The binder covers a mostly helical surface of barrier-to-autointegration factor 1 from Nematostella vectensis, where hydrophobic and polar side chains lie together, edged by loops.

Target sequence: MTTKKHENFVGEPMGRKAVDKVPGIGPEHKKELERKGIHYAHQLLGEYLVCNMDKGKFGDYIMRIGANNKEKNGCFEAMKGWCDEHL

Starting binder, a 92-residue minibinder: DKEIKDLLKDPDVKFLYDNAKDLYEKFKGGEEDPSEVLKEILRDLIVIVYIILKKIKDKNSKVKKLAEKYFDRLKKMYKKLEKEIEKEKKKQ

Predicted complex (target, then binder):
Amino acid sequence: MTTKKHENFVGEPMGRKAVDKVPGIGPEHKKELERKGIHYAHQLLGEYLVCNMDKGKFGDYIMRIGANNKEKNGCFEAMKGWCDEHL
Amino acid sequence: DKEIKDLLKDPDVKFLYDNAKDLYEKFKGGEEDPSEVLKEILRDLIVIVYIILKKIKDKNSKVKKLAEKYFDRLKKMYKKLEKEIEKEKKKQ
């Protein structure tokens, strides 16, 4: 089951989208990511690639910013889905 | 070259290129911690290199071969830099 946010994210070029356009990333998570120098969705994609696109490693990264299991899984599926659709 | 010009037509590649230029200006300006800015630049480059790796279909492309070679190298550099930054923060 996918959300509207997921469909919108995966269906469009990433462009200049702010990081809170990524599924699983809300306003509070955005603030924590900004403290880490992550302002844009493509920067979070960079962290996903550094994690070797591994669900566990990337999930751990997202949990460290305060996300719950649903949010981390949604974020992983969004990054994987975007890459599958555009790359 | 033609492959580079075609890649810059991709809006995601174009944005990443423009962002890397902005980060370079931040680095030259010296206002922010150079190590943190370098980390941001490396992360940007990792994304650019991966897009190149995935979008160039010509297996004989020199640009694609360079992207394959450097993708793992850049990730290793990023992880090493990240560890060094964390070590320096703990010394403070």

All structures and outcomes here are computed, and none has been confirmed by experiment. Each step makes replacements in the parent, the best binder so far, which stays unless a variant beats it.

Is F to H at position 15 a gain, a loss or neutral for binding? Neutral, as predicted. The binder's F15 lies against target G15, R16, Y40 and H42. Histidine keeps only the first two, at no evident cost.

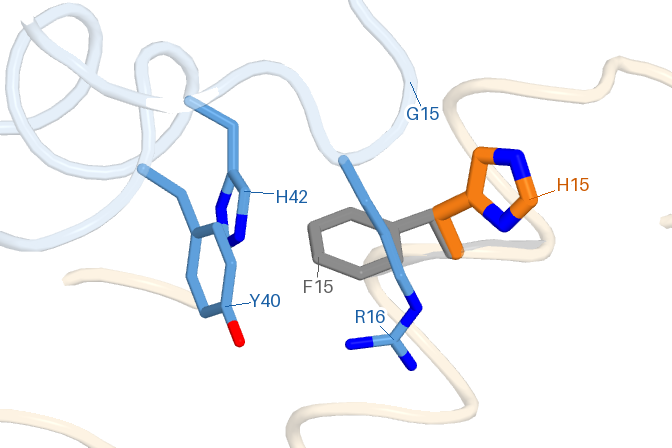
F to H at position 15 beside target G15, R16, Y40 and H42, with the old side chain gray, the new one orange and target residues blue. Dashes in these pictures mark polar contacts in a single prediction; the text follows the consensus of the predictions, so the two can differ.

Would K to A at position 90 outcompete the parent? Plausibly not; the predictions are evenly matched. Neither side chain, at the end of helix 4, makes lasting contact with the target.

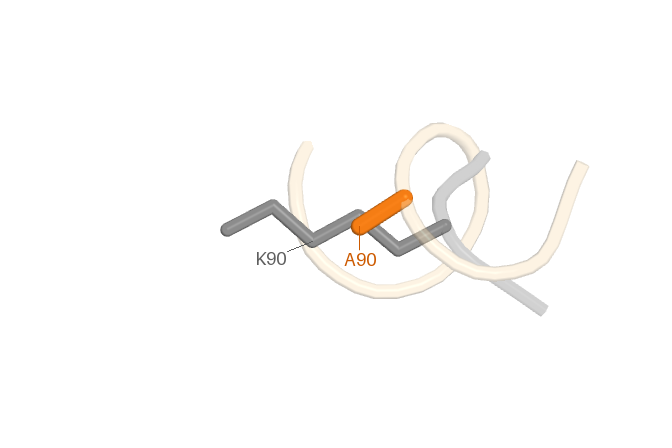
K to A at position 90, with no target residue near enough to draw.

Do Y to F at position 50, K to R at 54 and K to L at 75 weaken or strengthen binding? Neither; predicted binding holds steady. Binder F50 still meets target L49, M53 and L87, and R54 still meets L87. Binder L75 keeps target V50 but cannot hydrogen-bond to N52. Preserved packing may explain the tie.

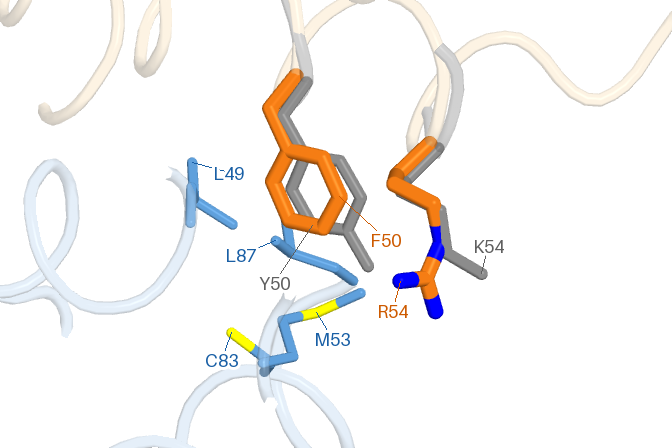
Y to F at position 50 and K to R at 54, with target L49, M53, C83 and L87.

Is S to P at position 61 worth making? Not for binding; no change is expected. This loop position has no steady hold on the target with either residue.

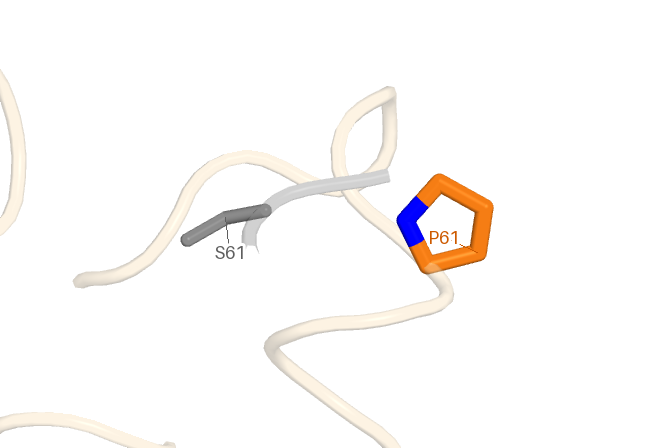
S to P at position 61, the old binder overlaid on the new pose, with no target residue near enough to draw.

Is N to Y at position 19 predicted to strengthen or weaken binding? To strengthen it, and this variant becomes the parent. From helix 2, asparagine only grazes target Y40, H42 and Q43. Tyrosine rests against Y40 and H42 and hydrogen-bonds to Q43, so its longer reach probably turns a loose approach into a close fit.

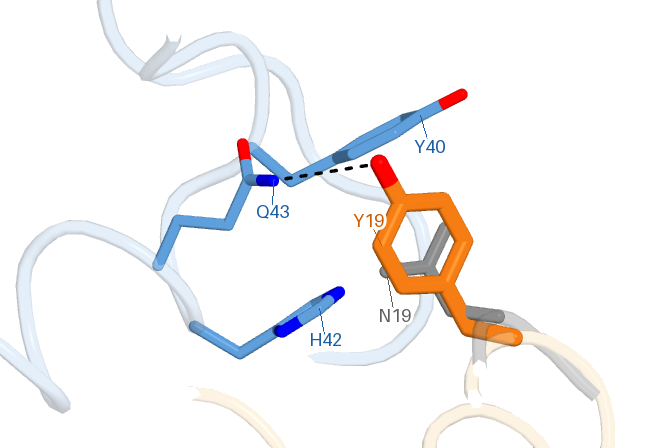
N to Y at position 19, with target Y40, H42 and Q43.

Is D to F at position 44 better, worse or a tie? A predicted tie. In this parent, D44 only brushes target H42, and phenylalanine finds no steady partner. Elsewhere, binder D12 trades target P13 and M14 for H86, and binder D22 forms a salt bridge with target R16.

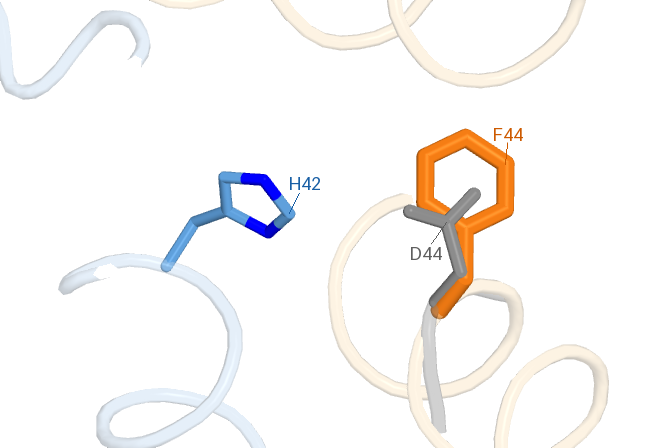
D to F at position 44, with target H42.

Are R to F at position 43, Y to F at 50 and K to F at 75 a gain, a loss or neutral? A predicted loss. Binder F43 still lies along the target helix but gives up arginine's salt bridge to E47 and hydrogen bond to the G37 backbone. Binder F75 exchanges the bond to target N52 for packing on V50, while F50 keeps its partners. Binder Y78 also loses its bond to target E47. Since F50 and a nonpolar residue at 75 were tolerated earlier, position 43 is the likeliest cause, though it is not isolated.

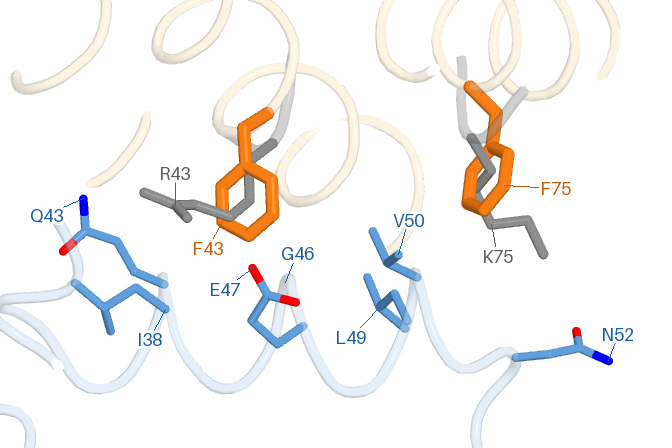
R to F at position 43 and K to F at 75, with target I38, Q43, G46, E47, L49, V50 and N52.

Would E to M at position 40, V to Y at 47 and K to Q at 75 outcompete the parent? No, the variant is predicted to lose by a wide margin. Binder V47 touches target L45, whereas tyrosine also reaches H42 and L49. Binder M40 stays marginal, and Q75 keeps the bond to target N52 and adds one to the L49 backbone. Yet binder P11 and D12 leave target P13, and D12 loses its bond to M14. The bulky ring may unseat the binder, but the three replacements cannot be separated.

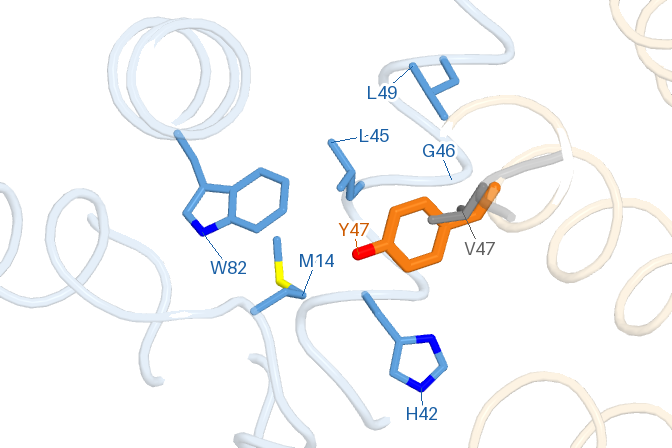
V to Y at position 47, with target M14, H42, L45, G46, L49 and W82.

Do F to L at position 15, E to I at 40 and Y to T at 78 weaken or strengthen binding? They weaken it greatly, by prediction. Binder L15 only skims target R16, and T78 keeps V50 but loses E47. Binder I40 gains contact with target G37, while P11 and D12 again slip from P13. Removing two aromatic rings at once may leave too little surface in contact.

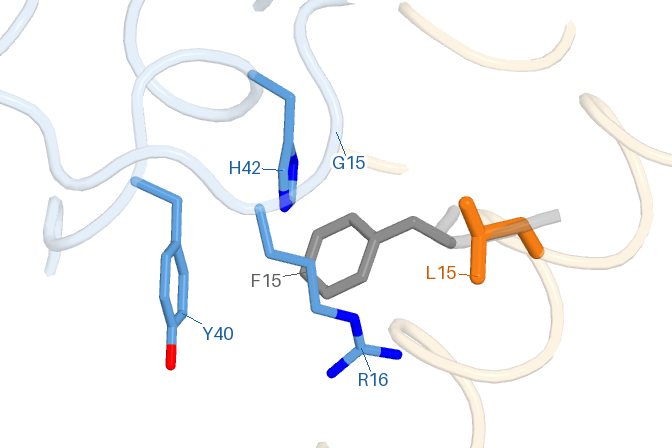
F to L at position 15, with target G15, R16, Y40 and H42.

Is Y to K at position 78 worth making? Probably not; binding is predicted to fall. From helix 4, tyrosine covers target E47 and V50 and hydrogen-bonds to E47. Lysine keeps V50 and forms a salt bridge with E47, but a charge pair on a flexible chain apparently cannot stand in for the broad, rigid ring.

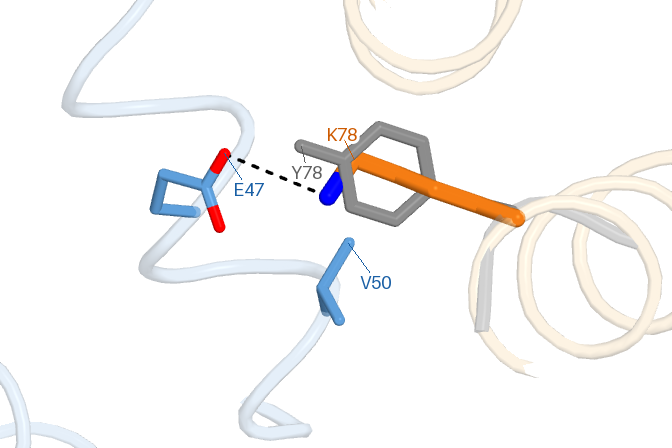
Y to K at position 78, with target E47 and V50.

Is P to Q at position 11 predicted to strengthen or weaken binding? Neither; it stays about the same. Glutamine gives up proline's contact with target P13, which suggests that this contact alone matters little.

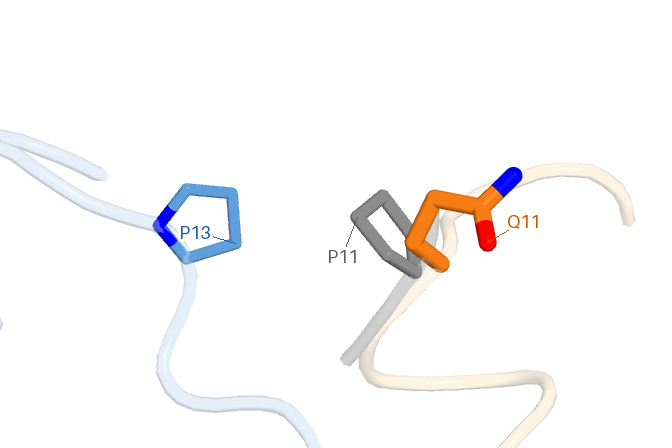
P to Q at position 11, with target P13.

Are R to K at position 43 and F to V at 71 better, worse or a tie? Worse, in the prediction. Lysine keeps the salt bridge to target E47 but bonds to the backbone of Q43 instead of G37. Valine falls short of target L49, which phenylalanine reaches. Binder D12 also leaves target W82, and binder K55 leaves L87. Either replacement could be responsible.

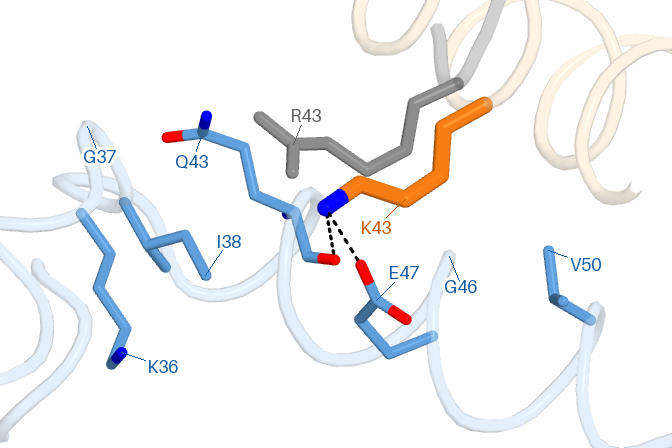
R to K at position 43, with target K36, G37, I38, Q43, G46, E47 and V50.

Are E to D at position 40 and Y to F at 78 a gain, a loss or neutral? A predicted gain, and both pass into the new parent. Position 40 stays peripheral, grazing target G37 instead of Q43. Binder F78 keeps target V50 without the hydrogen bond to E47, so that bond looks dispensable when a ring remains. The contacts do not explain the gain or show which replacement supplies it.

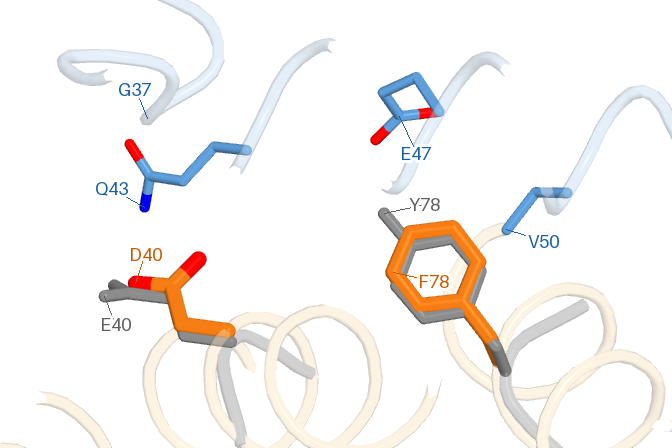
Y to F at position 78 and E to D at 40, with target G37, Q43, E47 and V50.

Would I to A at position 51 outcompete the parent? Plausibly not; they are modelled as equals. Alanine nearly loses target L87, which other helix 3 residues also cover. Binder D12 shifts from target P13 and M14 to H86, and binder Y19 picks up target R16, perhaps compensating.

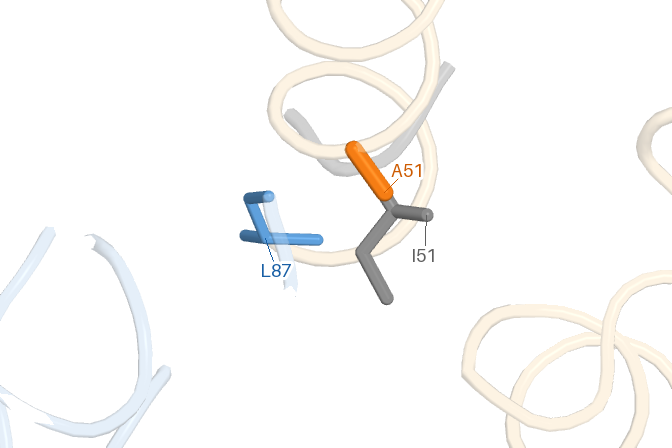
I to A at position 51, with target L87.

Do P to E at position 11, Y to M at 17 and D to M at 18 weaken or strengthen binding? They are predicted to strengthen it, and all three are carried forward. Binder E11 meets target P13 as proline does, position 17 stays out of contact, and M18 newly brushes target R16. These small differences leave the gain unexplained.

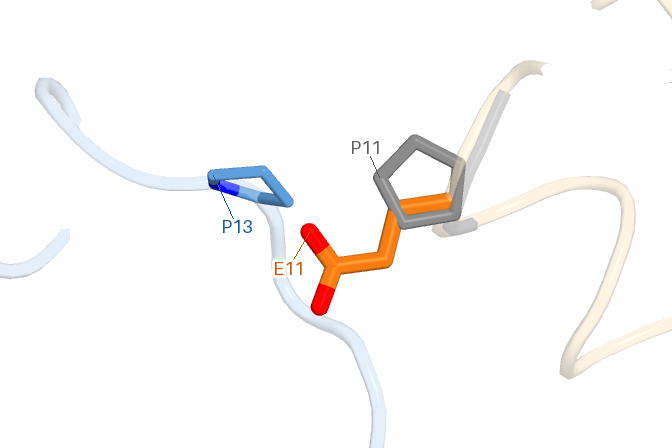
P to E at position 11, with target P13.

Are Y to H at position 19, K to R at 39 and K to A at 87 worth making? Not for binding; no change is expected. Binder H19 lies against target Y40, H42 and Q43 without tyrosine's hydrogen bond, suggesting that ring packing is what counts here. Binder R39 only grazes target K36 and G37, and binder position 87 has no steady partner either way.

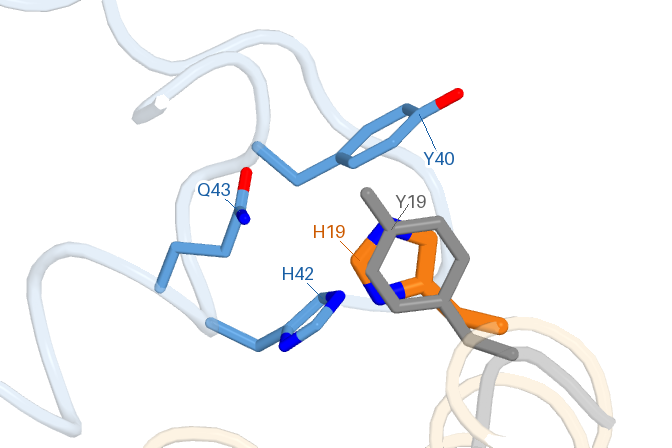
Y to H at position 19, with target Y40, H42 and Q43.

The best design is therefore the parent carrying E11, M17, M18, Y19, D40 and F78. Its interface is modelled with confidence, and it is predicted to bind far better than the start.

Final binder: DKEIKDLLKDEDVKFLMMYAKDLYEKFKGGEEDPSEVLKDILRDLIVIVYIILKKIKDKNSKVKKLAEKYFDRLKKMFKKLEKEIEKEKKKQ

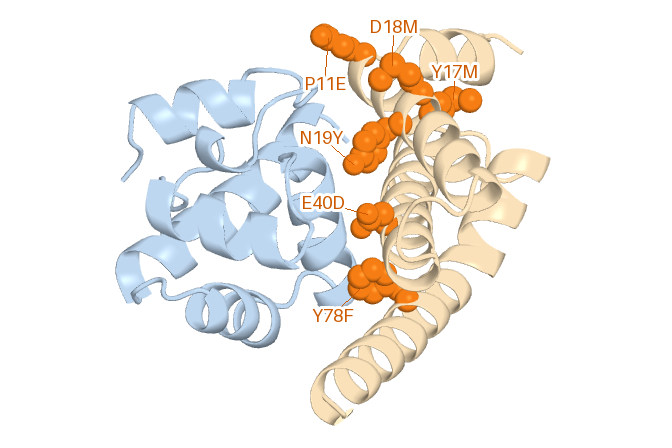
The final complex, with the target pale blue, the binder pale orange and side chains that differ from the start as orange spheres.

Against this target, the predictions favor a ring at binder position 19, against target Y40, H42 and Q43, and another at 78, over target E47 and V50. These have the clearest support from single replacements. They also favor an aromatic residue at 15 by the target's G15 and R16, and at 50 against its L49, M53 and L87. Binder D12, bonded to the target's loop backbone, is retained but never tested by replacement.

On evidence from combined replacements only, the predictions favor keeping binder R43 paired with target E47, compact V47 against target L45, and F71 reaching target L49. They disfavor lysine at 78 and, less certainly, tyrosine at 47 or losing the rings at 15 and 78 together. Binder positions 11, 44, 51, 61 and 90 appear tolerant of the replacements tried.